Client: What is the target?

Consultant: A STAS domain-containing protein from Nocardia. Its site spans helices and loops, mixing hydrophobic and charged side chains.

Client: The target sequence is: MANQVSPRRPRMSRRLLSHNHPPSNTGVFAHGQLRIRGETPRPGLRLLTVLGELDLATSPLLDRVVRDSERIPAMVVDMSEVAFLGFAGVDVLVRAAERADDGRRRFAVVVSTRPTQRAFELTGAYAWIGCYPRLDMALRAVAE

The starting minibinder is: SEELKKLLEEAIEEIKESKAKGSDARENLEALYKISQRMKKANKPVSPEQEAIYDYFEKLFKQ

The two are predicted to dock like this:
């Protein structure tokens, strides 16, 4: 069946109107002081590079971007450029790790700065989440 | 112990820093409480120091 879309529909394509387009090789998501760059370096591996501040106001963006990528069987969240990590941000990551375990997906986080290490220490999140001081180590940990 | 005092002081400072960034202290306490409940439900091992942190802040959250 020819899907003849009306060629004169408004130029409101899904791609132009959505910050939550399907996972692709590259995308940038932003809210407030938080930026997230999403990449798929190879099939089956999602890399989320997180920059700026994760607090109560910005953590919902991370939650959304992680959830939108969870059909991919391996994920790394690189926090090496995160300047502030509040407990709401840690809660997002703990919930993501729990869902990954339930779904038998590989999940790792790069934790390399004192603010992110402190937040993980204070919350006890290291018991739940595979954390690595460098991106190359996290990428190896989620590779089969 | 001295380790517990240090951890409690750091957790209090984190809550203060979050408030300076516009986060409500109660929402931070709620986030910590939710994390602690997930750890208990999953039977994750926690040190006595971490358990004391959870207990202290849980009481603050429930006030």
């Amino acid at each position: 069946m020819a899907n003849q879309v009306s060629p004169r529909r408004p130029r409101m394509s899904r791609r132009l109107l959505s910050h939550n387009h399907p996972p692709s090789n590259t995308g940038v998501f932003a809210h407030g002081q938080l930026r997230i760059r999403g990449e798929t370096p190879r099939p089956g591996l999602r890399l989320l590079t997180v920059l700026g501040e994760l607090d109560l106001a910005t953590s919902p963006l991370l939650d959304r971007v992680v959830r939108d990528s969870e059909r991919i069987p391996a994920m790394v969240v690189d926090m090496s450029e995160v300047a502030f990590l509040g407990f709401a941000g840690v809660d997002v990551l703990v919930r993501a790790a729990e869902r990954a375990d339930d779904g038998r997906r590989r999940f790792a986080v790069v934790v390399s700065t004192r603010p992110t290490q402190r937040a993980f220490e204070l919350t006890g999140a290291y018991a739940w989440i595979g954390c690595y001081p460098r991106l190359d180590m996290a990428l190896r940990a989620v590779a089969e | 112990s001295e380790e517990l005092k240090k951890l409690l002081e750091e957790a209090i400072e984190e809550i203060k820093e979050s408030k300076a960034k516009g986060s409500d202290a109660r929402e931070n306490l709620e986030a910590l409480y939710k994390i602690s409940q997930r750890m208990k439900k999953a039977n994750k091992p926690v040190s006595p120091e971490q358990e004391a942190i959870y207990d202290y802040f849980e009481k603050l959250f429930k006030q």

How are its variants judged?

Consultant: Each is compared with the parent, the best binder so far. Structures and binding changes alike are computed, not measured.

Client: Would the binder substitutions Glu10 to Arg, Lys21 to Arg and Gln50 to Lys make it bind any differently?

Consultant: Yes, far more weakly, by prediction. The original residues meet the target's Leu122, Glu53 and Gly124 respectively. The variant has no reliable placement, so the cause is unclear.

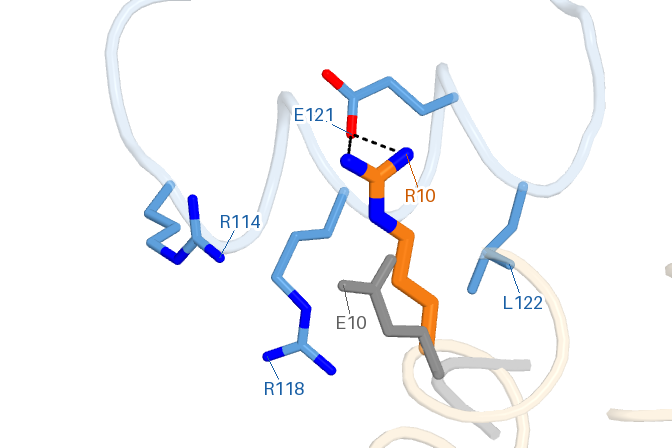
Glu10 to Arg, with the old side chain gray, the new orange, and target Arg114, Arg118, Glu121 and Leu122 blue. Only one of the repeated predictions is pictured each time, with dashes for its possible hydrogen bonds; some don't hold up in repeat predictions, and the text doesn't count them.

Client: How would Glu13 to Leu, Leu32 to Glu and Ile35 to Val change the interaction?

Consultant: They are predicted to weaken it greatly, leaving the binder's position uncertain. Leu32 rests against target Phe87 and Thr123, and Ile35 against Val90, Asp91 and Thr123. Burying a charge there is plausibly costly, though that change isn't isolated.

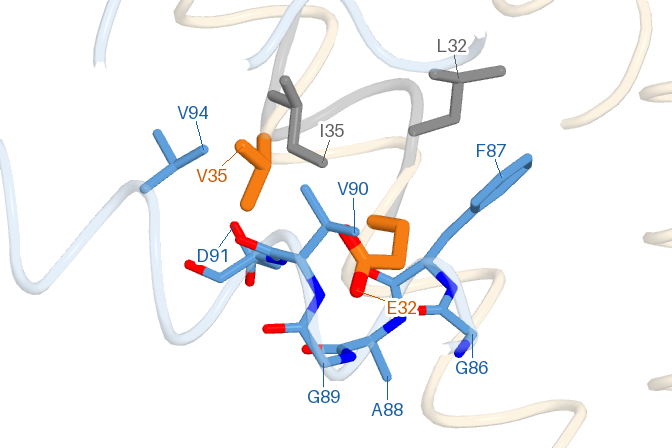
Leu32 to Glu and Ile35 to Val, overlaid on the parent's pose near target Phe87, Val90 and Asp91.

Client: Is Arg38 to Leu neutral for binding?

Consultant: No, it's predicted to be detrimental. Leucine still touches target Arg95 and Trp128 but loses the salt bridge to Glu98, which apparently outweighs any repulsion from Arg95.

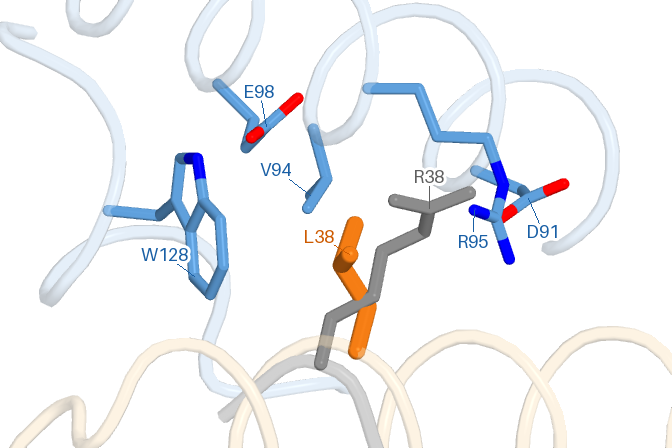
Arg38 to Leu beside target Arg95, Glu98 and Trp128.

Client: Would Glu14 to His with Ala31 to Phe bind differently from the parent?

Consultant: Yes, more strongly as modelled, making this the new parent. His14 trades a salt bridge with target Arg118 for contact with Gly86 and Leu122, keeping Phe84 and Phe87. Phe31 reaches beyond target Phe87 to Leu56, Ala88 and Asp91. Broader packing at either position could explain it.

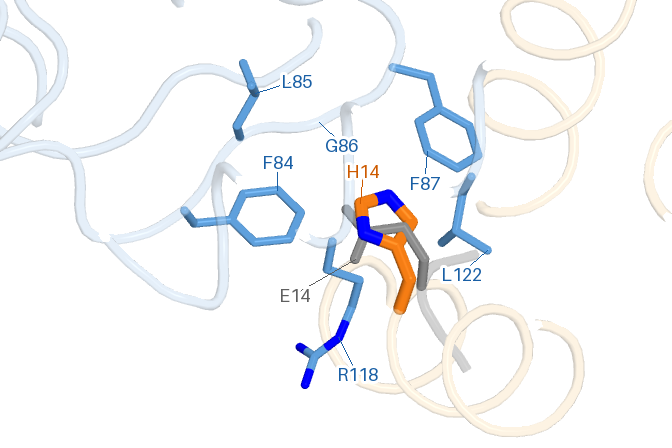
Glu14 to His among target Phe84, Phe87, Arg118 and Leu122.

Client: How would Phe61 to Leu affect the interaction?

Consultant: Little change is expected. Neither side chain consistently touches the target, and the parent stays.

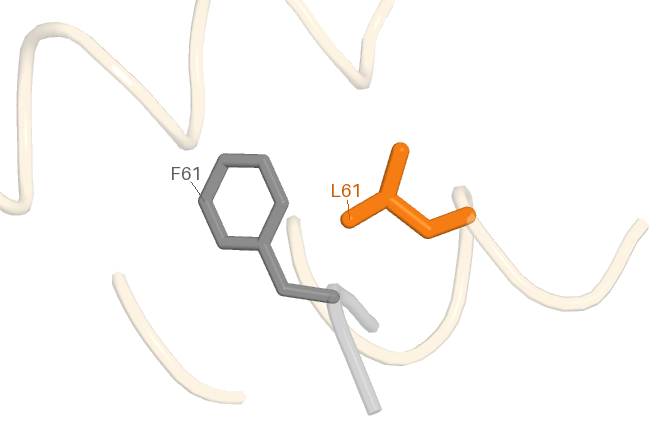
Phe61 to Leu, with the parent overlaid on the variant and no target residue nearby.

Client: Is Gln63 to Glu a neutral change?

Consultant: No, it's predicted to be beneficial, and it carries forward. This terminal residue has no lasting target contact in either form, so contacts don't explain the gain.

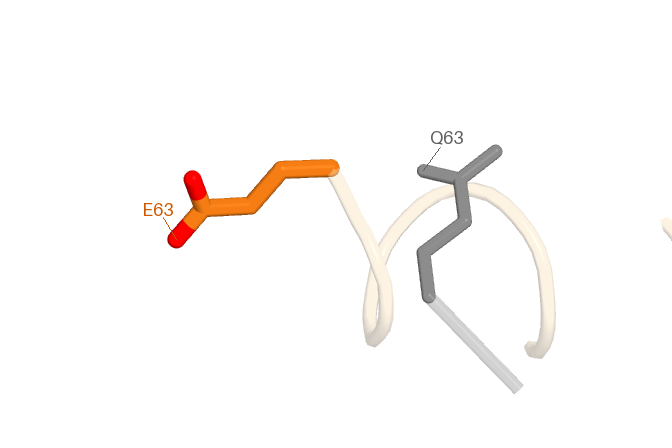
Gln63 to Glu, with the parent overlaid on the variant and no target residue nearby.

Client: Would Phe31 to Leu with Gln50 to Glu alter binding?

Consultant: Yes, predicted binding is much weaker, with no dependable pose. The ring lying against target Leu56 and Phe87 is gone, and a charge replaces the amide beside target Gly124. Either could matter.

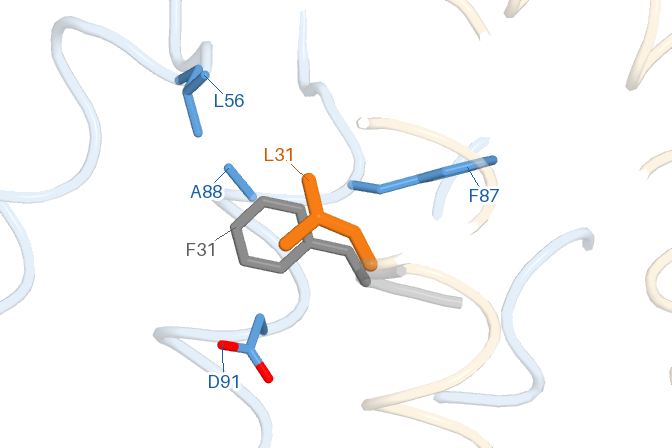
Phe31 to Leu near target Leu56, Phe87, Ala88 and Asp91.

Client: What would Leu29 to Ile do to the interaction?

Consultant: It's expected to weaken it. Neither residue holds a target contact, but binder Met39, Ile53 and Phe57 lose target Gly124, Leu122 and Phe87 respectively, while binder Tyr54 gains a hydrogen bond to target Thr123. Branching near the backbone may shift the binder's helices.

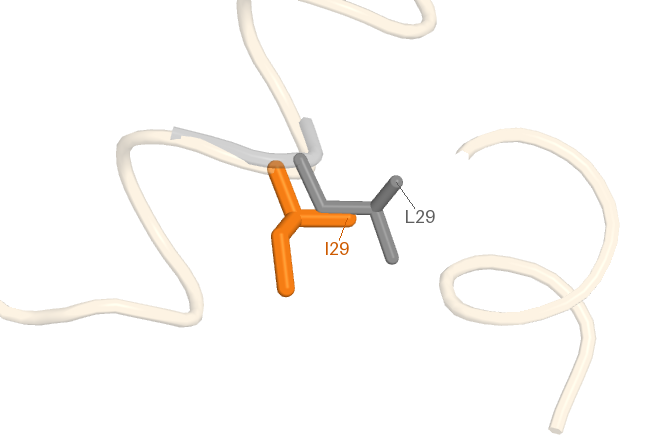
Leu29 to Ile, with no target residue close by.

Client: Are Ile35 to Met and Lys44 to Leu neutral together?

Consultant: No, they're highly detrimental in the prediction. Met35 exchanges target Val90 and Asp91 for Val94, while position 44 stays on target Trp128. Binder Glu27 and Phe31 also lose target Leu56, suggesting a disturbed fit along the second helix.

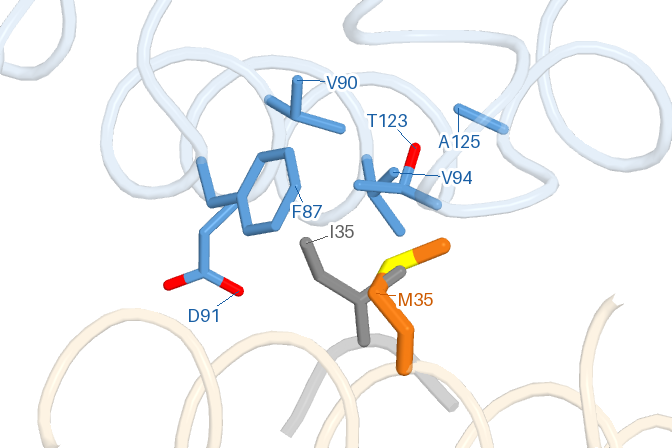
Ile35 to Met among target Val90, Asp91, Val94 and Thr123.

Client: Would Ala11 to Trp, Glu17 to Arg and Lys21 to Arg change how it binds?

Consultant: Yes, it's predicted to bind more weakly. Position 11 switches from target Leu122 to Phe87, and Arg21 keeps the bridge to target Glu53. Arg17 turns a salt bridge with target Arg118 into a meeting of like charges, a plausible contributor.

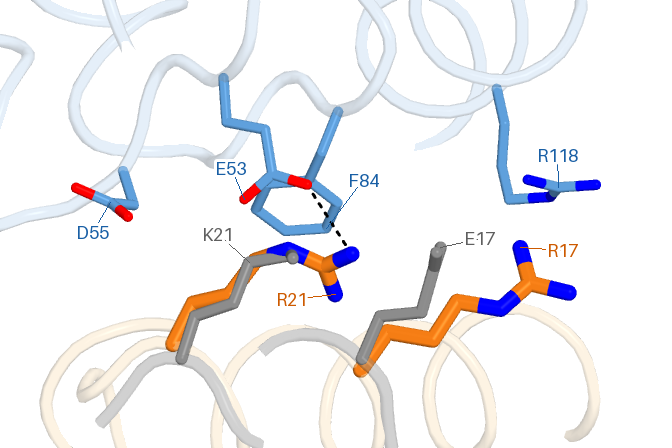
Lys21 to Arg and Glu17 to Arg near target Glu53, Asp55, Phe84 and Arg118.

Client: How would Phe31 to Gln change the interaction?

Consultant: It would weaken it, as modelled. Glutamine keeps target Phe87 and Ala88 but loses Leu56 and Asp91. A polar amide probably suits this largely hydrophobic patch poorly.

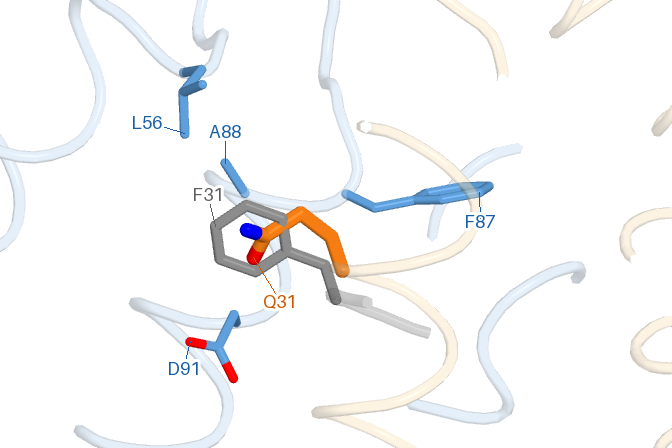
Phe31 to Gln beside target Leu56, Phe87, Ala88 and Asp91.

Client: Is Met39 to Leu neutral?

Consultant: No, it's computed to be detrimental. Leucine retains target Gly124 and Trp128 but misses Ala125, perhaps lacking methionine's reach and flexibility.

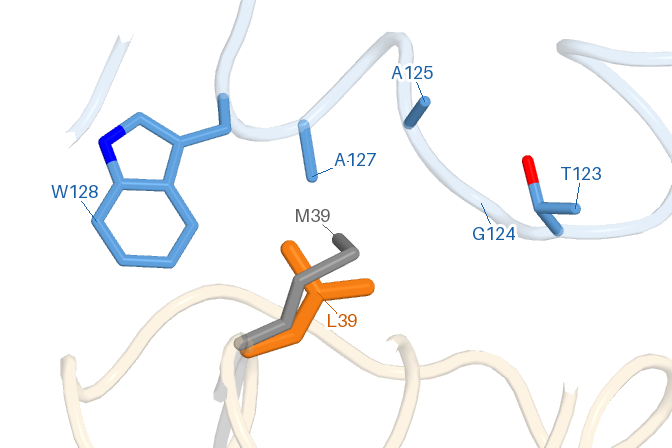
Met39 to Leu near target Gly124, Ala125 and Trp128.

Client: Would Glu13 to Asp with Lys44 to Leu bind any differently?

Consultant: Yes, far more weakly, by prediction. Position 13 loses a glancing contact with target Arg118, and binder Ile53 and Phe57 leave target Leu122 and Phe87. Leu44 still meets target Trp128, but both variants containing it fare badly, casting suspicion on it without isolating it.

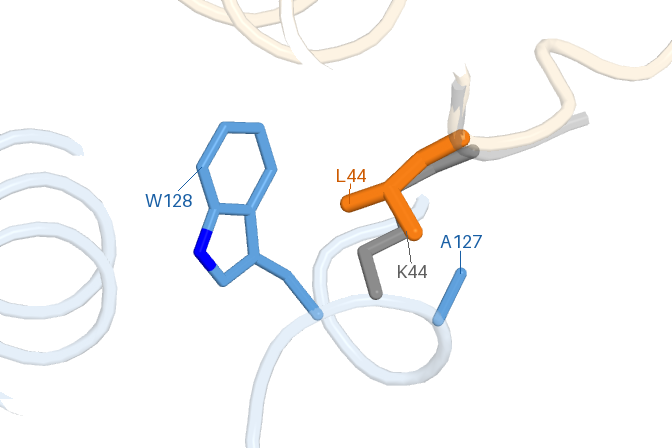
Lys44 to Leu beside target Ala127 and Trp128.

Client: How would Gln50 to His affect the interaction?

Consultant: It's predicted to weaken it. Histidine keeps target Gly124 and adds a hydrogen bond to the backbone of target Glu121, with further contacts appearing elsewhere. Those gains leave the decline unexplained.

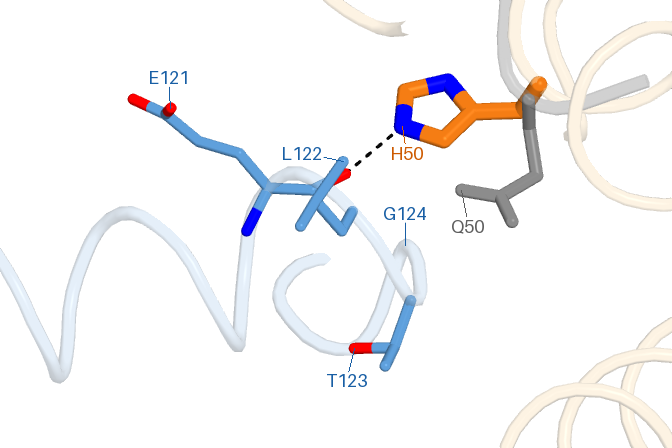
Gln50 to His near target Glu121 and Gly124.

Client: Is combining Leu29 to Ile, Phe31 to Ala and Phe61 to Leu neutral?

Consultant: No, it's predicted to be beneficial, and all three enter the parent. Ala31 keeps only target Phe87, and binder Glu10 loses a bridge to target Arg114. However, binder His14 and Tyr54 gain hydrogen bonds to the target backbone at Leu85 and Thr123, and binder Ile15 meets target Phe87. Since Ile29 alone hurts and Leu61 alone does little, the substitutions may reseat the binder jointly.

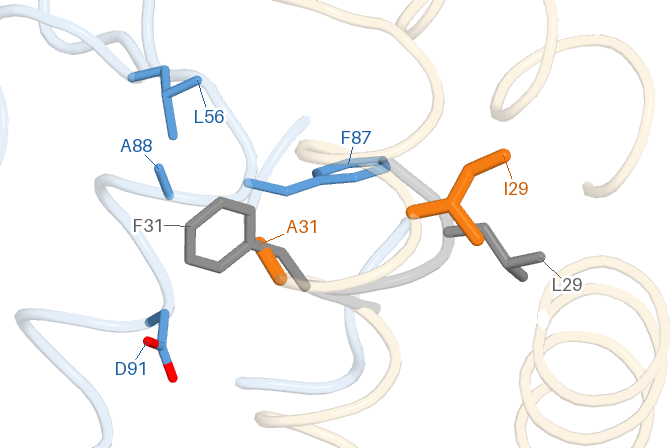
Phe31 to Ala and Leu29 to Ile, with target Leu56, Phe87, Ala88 and Asp91.

Client: Would Lys34 to Glu bind differently from this parent?

Consultant: No, predicted binding is essentially unchanged, so the parent stays. Either residue only grazes target Asp91, which may be why reversing the charge matters little.

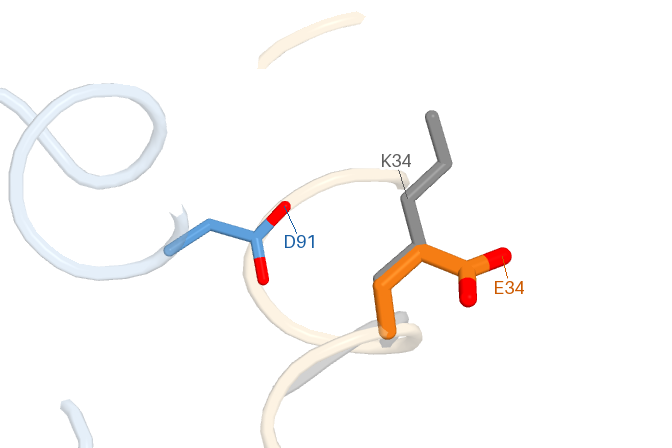
Lys34 to Glu beside target Asp91.

Client: Which design is best overall?

Consultant: The one carrying Glu14 to His, Leu29 to Ile, Phe61 to Leu and Gln63 to Glu, with Ala31 restored. Its interface is confidently modelled, and its predicted binding far exceeds the start's.

Its sequence is: SEELKKLLEEAIEHIKESKAKGSDARENIEALYKISQRMKKANKPVSPEQEAIYDYFEKLLKE

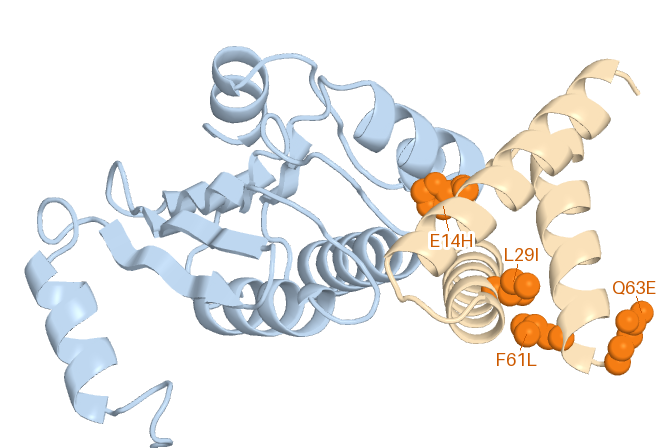
The whole final complex, with the target pale blue, the binder pale orange and side chains differing from the start as orange spheres.

Client: What does this target want from a binder?

Consultant: The predictions favor a closely fitted hydrophobic center: binder Ile15, Ala31 and Leu32 on target Phe87, Ile35 on target Val90 and Thr123, and a flexible Met39 on target Ala125 and Trp128. Position 31 takes phenylalanine or alanine depending on context. Binder His14, Gln50 and Tyr54 supply hydrogen bonds to the target backbone.

Around that center they favor complementary charges, with binder Glu17, Lys21 and Arg38 facing target Arg118, Glu53 and Glu98, and they support keeping Lys44 against target Trp128. They disfavor glutamine at binder position 31, leucine at 38 or 39, and histidine at 50. On the less direct evidence of combined substitutions, they also argue against glutamate at 32, arginine at 17, leucine at 44 and replacing Ile35.